Researcher: The target is a putative pterin-4-alpha-carbinolamine dehydratase from Gordonia, possibly one domain of it: MTDYRPEPLTDSDADAQTSGAWTVDGGMLVATYKPGNMVRGLEMVTAVAAAAEEANHHPDVDLRYPTVTYRLMTHSEGQLTSYDVALAQRIDAIAAEMEIPAG

The starting minibinder is: SLSEAEEEEERLEAHDSFLAIARRELRKYEENRDRYPEEARAEIGRLYDELKDRADDLEDAAEAGESIDVLNTKFAALVRAWSAFMRLDNQFN

A model of the two together, with the target as the first chain:
């Protein structure tokens, strides 16, 4: 148990700390990826879910063939935090390893 | 590109890994049901039931030795149930 809270981030800070796949829209980090087919989309979401479980921080996931969209915000804080940026960066790494382009 | 055997192994690993994730989320919900606002309890409960049923369906099909096409169909349904559940649950994290 920690008494640590995540660092709050402005939209500008969040944008600066994430890849070009992510934009800040409506106070959330938003990225859309194009896995190309159903199986690869399911595999990506599985890897992302595992990372979210490790972080104890979860994206909103909107899986619509042929794309998947992730939205991140720290709802308990009502704002973007370092937790959102960390998970966004992890999703980028997963996408890179799987060779899944953003779009 | 991956060989067919490597692709099949990756699919099977994704099924098992996702089942573990879904079961962990189901247990977290079961232990924390009273933390949801009253107005959300009916809908989150419905999504919980759907997620549980889809996880049971995939697990049963895998144990029965169903074809990979059947397993993939049930896996897709499980992922959609999980996404719907988490979309609502995330509002209360």
């Amino acid at each position: 148990m920690t008494d640590y809270r995540p660092e709050p981030l402005t939209d500008s800070d969040a944008d600066a700390q994430t890849s070009g796949a992510w934009t800040v829209d409506g106070g959330m980090l938003v990225a859309t990826y194009k896995p190309g087919n159903m199986v690869r989309g399911l595999e990506m979401v599985t890897a992302v879910a595992a990372a979210a479980e490790e972080a104890n921080h979860h994206p909103d996931v909107d899986l619509r063939y042929p794309t998947v969209t992730y939205r991140l915000m720290t709802h308990s804080e009502g704002q973007l935090t370092s937790y959102d940026v960390a998970l966004a960066q992890r999703i980028d790494a997963i996408a890179a390893e799987m060779e899944i382009p953003a779009g | 590109s991956l060989s067919e055997a490597e692709e099949e192994e990756e699919r099977l690993e994704a099924h098992d890994s996702f089942l573990a994730i879904a079961r962990r989320e189901l247990r977290k919900y079961e232990e924390n049901r009273d933390r949801y606002p009253e107005e959300a309890r009916a809908e989150i409960g419905r999504l919980y039931d759907e997620l549980k049923d889809r996880a049971d369906d995939l697990e049963d099909a895998a144990e029965a030795g169903e074809s990979i096409d059947v397993l993939n169909t049930k896996f897709a349904a499980l992922v959609r149930a999980w996404s719907a559940f988490m979309r609502l649950d995330n509002q209360f994290n």

Modeller: All structures and outcomes here come from prediction, with no affinities measured.

Researcher: In the binder's first helix, K28 only grazes the target's E53. What does K28Q do?

Modeller: It is predicted to be neutral, so the starting design remains our template. Q28 has no lasting target contact, and binder R11 leaves target V39. The lysine's marginal contact seems dispensable.

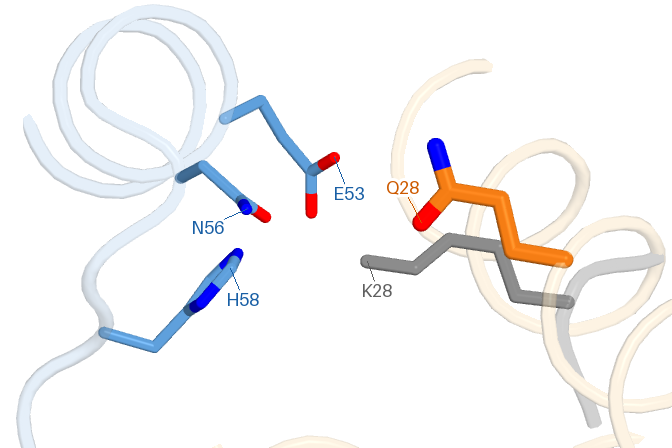
K28Q near target E53, N56 and H58, with the old side chain gray, the new one orange and target residues blue. Dashes in these pictures mark polar contacts in a single prediction; the description keeps to bonds found in a majority of the models.

Researcher: R80, in the third helix, hydrogen-bonds to the backbone of target L63. How about R80T?

Modeller: The calculation is indifferent, and the template stays. T80 loses that bond, while binder R11 gains contact with target L42. The bond apparently isn't essential.

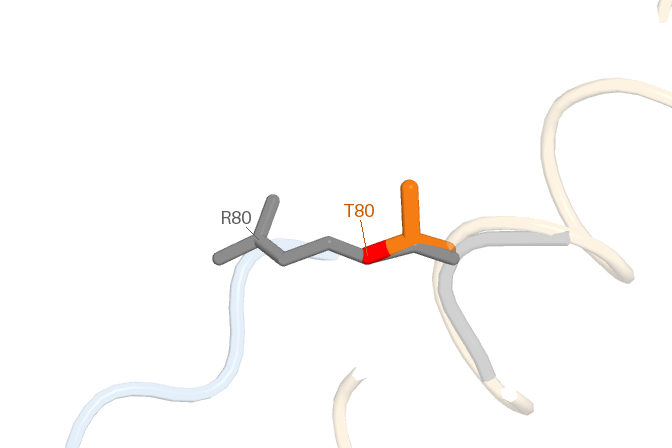
R80T, with the old binder overlaid on the new pose and no target residue close enough to draw.

Researcher: F18, in the first helix, rests against T46 and A49 on a target helix. What about F18G?

Modeller: That is predicted to bind worse, and we discard it. No reliable binding arrangement emerges. Glycine probably leaves that patch uncovered and may also loosen the binder's helix.

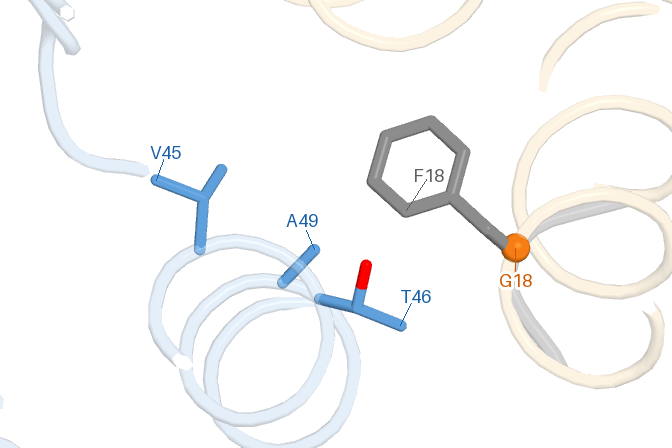
F18G beside target V45, T46 and A49.

Researcher: And V79M, where the third helix meets target V45?

Modeller: It is strongly disfavored by the calculation, so valine stays. The binder cannot be placed with confidence, perhaps because the longer methionine crowds a snug hydrophobic site.

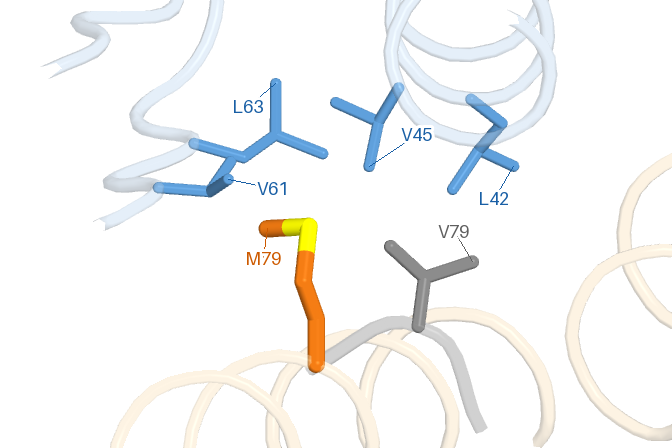
V79M among target L42, V45, V61 and L63.

Researcher: Back to the phenylalanine on target T46 and A49: what does F18N give?

Modeller: It is predicted to be deleterious and is dropped. The placement is again uncertain. A small polar amide is probably a poor cover for this largely nonpolar surface.

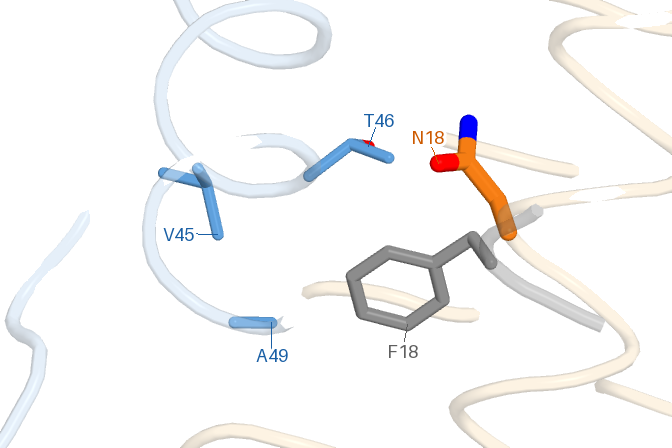
F18N overlaid on the earlier design's pose, with target V45, T46 and A49.

Researcher: E25, in the first helix, lies near the target's E53, also negative. What happens with E25R?

Modeller: This design is predicted to bind far better and becomes the template. R25 lies against E53 and forms a salt bridge, so repulsion likely turns into attraction. Binder S83 also gains a hydrogen bond to target D60 and binder Q91 meets target H75, while F18 leaves target T46.

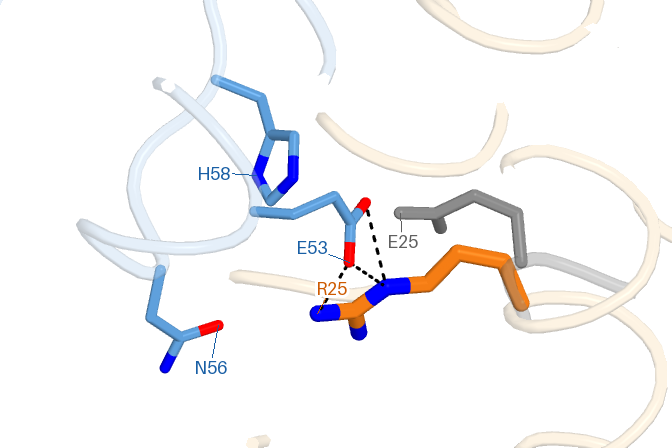
E25R with target E53, N56 and H58.

Researcher: Nearby, I21 spans target A49, A50 and E53. How does I21V fare?

Modeller: The calculation disfavors it, so we keep isoleucine. V21 reaches only A49 of the three, and the binder shifts. F18 regains target T46, but binder F75 and V79 lose target L63 and V61, respectively. Isoleucine's extra carbon seems to help bridge the small alanines.

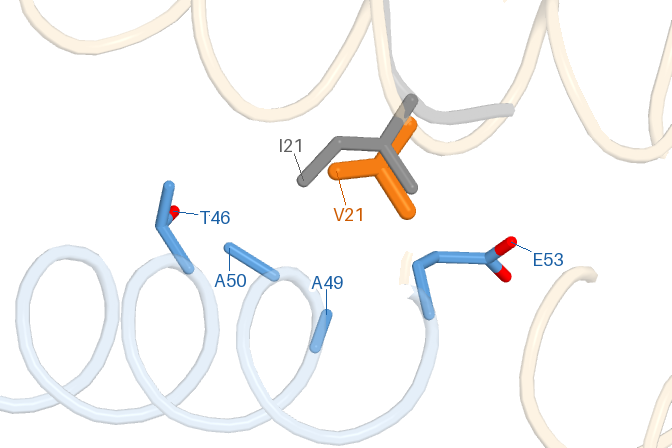
I21V facing target T46, A49, A50 and E53.

Researcher: Late in the third helix, Q91 touches target H75. What about Q91H?

Modeller: The prediction is neutral, leaving the template as it is. H91 touches the same histidine, suggesting that either polar side chain serves here.

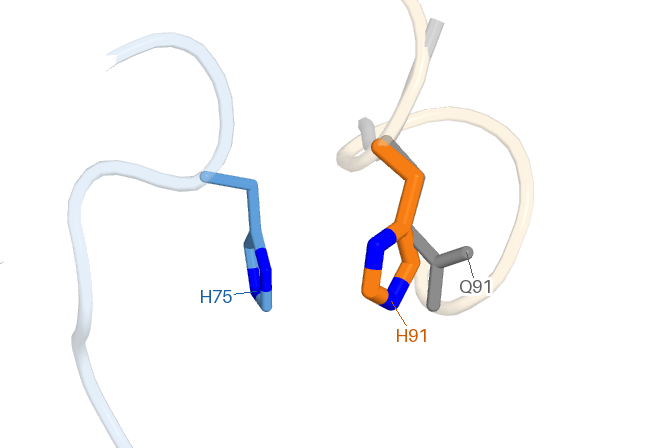
Q91H beside target H75, with the old binder overlaid on the new pose.

Researcher: One turn earlier, R87 forms a salt bridge with target D60 and contacts target H75. And R87L?

Modeller: It is predicted to be beneficial, and we carry it forward with E25R. L87 lies against D60 without a salt bridge, and the binder repositions. Binder F18, V79 and W82 gain target T46, L42 and V45, respectively, though some contacts go, including binder A14 with target L42. The new packing may outweigh the lost charge pair, but the leucine's own contact doesn't explain the gain.

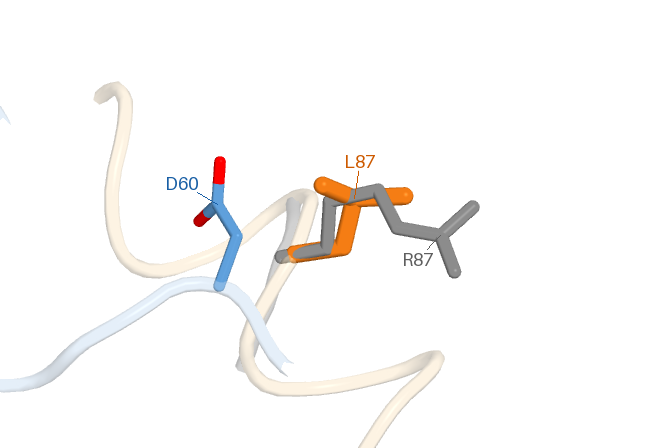
R87L beside target D60, with the old binder overlaid on the new pose.

Researcher: R11, early in the first helix, leans on target V39. What does R11L do?

Modeller: Predicted binding is much worse, so arginine stays. L11 contacts target M38, V39 and L42, but the binder moves. V79 loses target L42, W82 loses target V45 and V61, and binder E10 approaches the like-charged target E43. The local gain may come at the expense of the central packing.

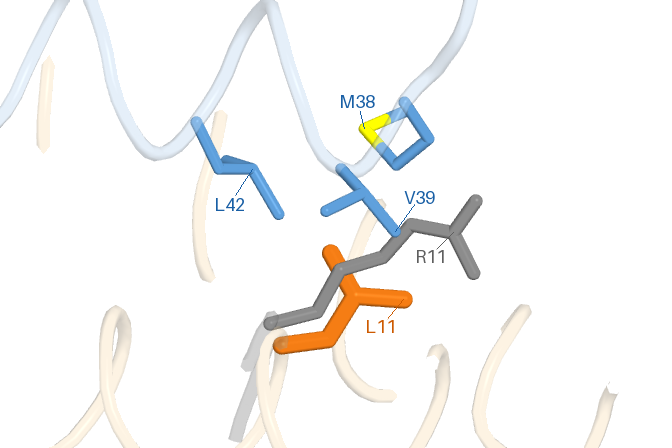
R11L with target M38, V39 and L42, the old binder overlaid on the new pose.

Researcher: W82, in the third helix, covers target V45, A49 and V61. How about W82Y?

Modeller: That is predicted to be highly deleterious, and the template stands. No dependable complex appears. Tyrosine's smaller, hydroxyl-bearing ring probably cannot fill the space between the target's helix and strand as tryptophan does.

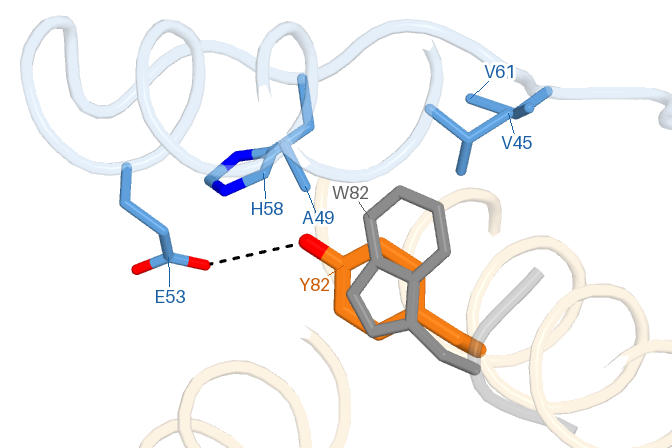
W82Y among target V45, A49, E53, H58 and V61.

Researcher: E10, in the first helix, has no persistent target contact in the template. What about E10R?

Modeller: It comes out neutral in the calculation and isn't adopted. R10 touches target V39 and forms a salt bridge with target E43, but sits near the positive target R40. The binder shifts, gaining first-helix contacts while V79 and W82 lose the same ones as with R11L. Gains and losses may cancel, so those losses alone can't explain the R11L result.

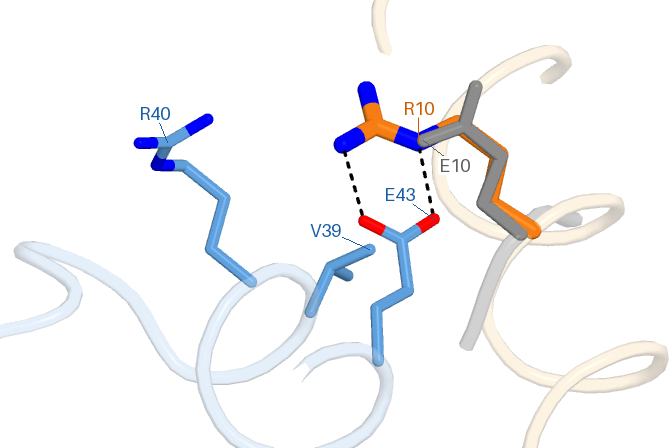
E10R with target V39, R40 and E43, the old binder overlaid on the new pose.

Researcher: S83, in the third helix, hydrogen-bonds to the backbone of target V61. What does S83M give?

Modeller: The calculation favors it, and it joins E25R and R87L in the template. M83 lies along target V61, D62 and L63. Covering that strand with a long nonpolar side chain seems worth more than serine's hydrogen bond.

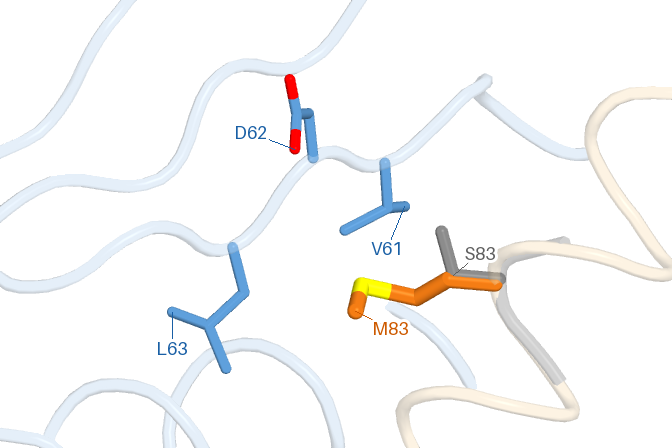
S83M along target V61, D62 and L63.

Researcher: F18 sits on target T46 and A49 in this template. And F18L?

Modeller: It is predicted to bind about as well, and we retain phenylalanine. L18 only brushes T46, while binder A76 and M83 pick up target L42 and V45, respectively. Unlike glycine or asparagine, leucine keeps nonpolar bulk, which may suffice alongside those additions.

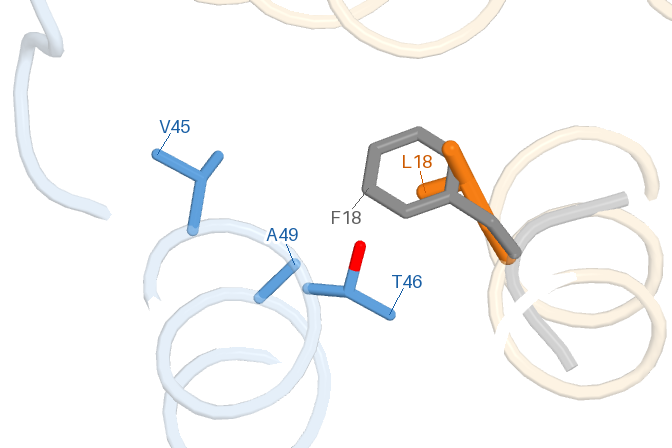
F18L beside target V45, T46 and A49.

Researcher: What about F18Y, starting from those same phenylalanine contacts?

Modeller: This design is predicted to bind worse and is set aside. Y18 touches target V45, T46 and A49, while binder M83 loses target D62. The contacts don't clearly explain the decline, though the hydroxyl may be unwelcome where nonpolar side chains fit.

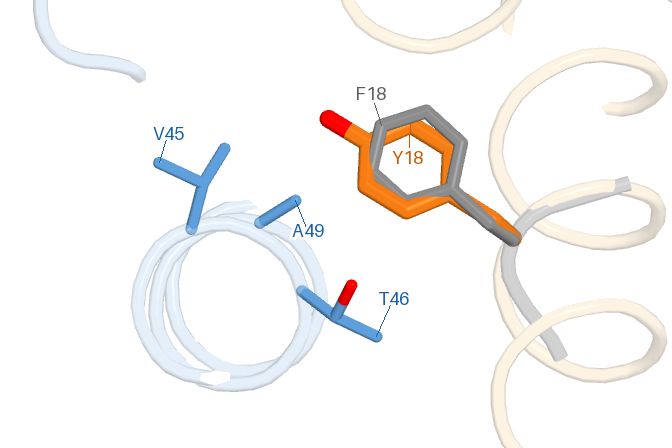
F18Y beside target V45, T46 and A49.

Researcher: R25 lies against target E53 and forms a salt bridge with it. What happens with R25F?

Modeller: The change is heavily disfavored by the calculation, so arginine stays. F25 contacts target E53 and H58 but offers no charge pairing. Together with the original glutamate's showing, this suggests that positive charge matters more here than bulk.

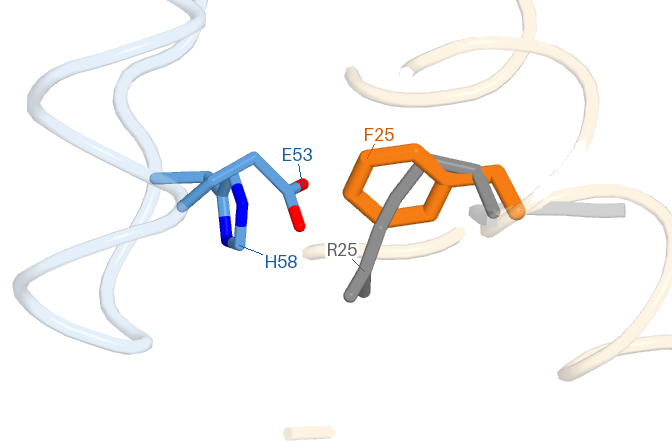
R25F with target E53 and H58.

Researcher: Which design is best overall?

Modeller: The one carrying E25R, R87L and S83M, which has a confidently modelled interface and is predicted to bind far better than the start: SLSEAEEEEERLEAHDSFLAIARRRLRKYEENRDRYPEEARAEIGRLYDELKDRADDLEDAAEAGESIDVLNTKFAALVRAWMAFMLLDNQFN

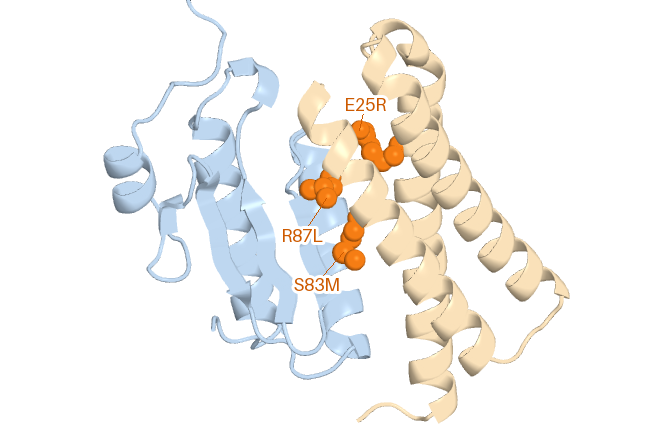
The final complex, with the target pale blue, the binder pale orange and side chains that differ from the start as orange spheres.

Researcher: What does this target want from a binder?

Modeller: The predictions favor nonpolar cover over the target's helix from L42 to A50 and the neighboring strand. On the binder, that means phenylalanine or leucine at 18, isoleucine at 21, compact valine at 79, broad tryptophan at 82 and methionine at 83. They also favor positive charge facing target E53, which binder R25 supplies alongside R24, and leucine over arginine at 87.

Binder F75 on target L42, M86 on target H58, and hydrogen bonds from N90 to target H58, P59 and D60 and from N93 to target S76 complete the modelled interface, though no change tests them. Positions 10, 28, 80 and 91 tolerate the replacements tried.

The calculations argue against glycine or polar groups at 18, shortening 21, an acidic or aromatic residue at 25, methionine at 79, tyrosine at 82 and leucine at 11. Extra contacts at one position are no guarantee of better predicted binding, especially when the whole binder moves to make them.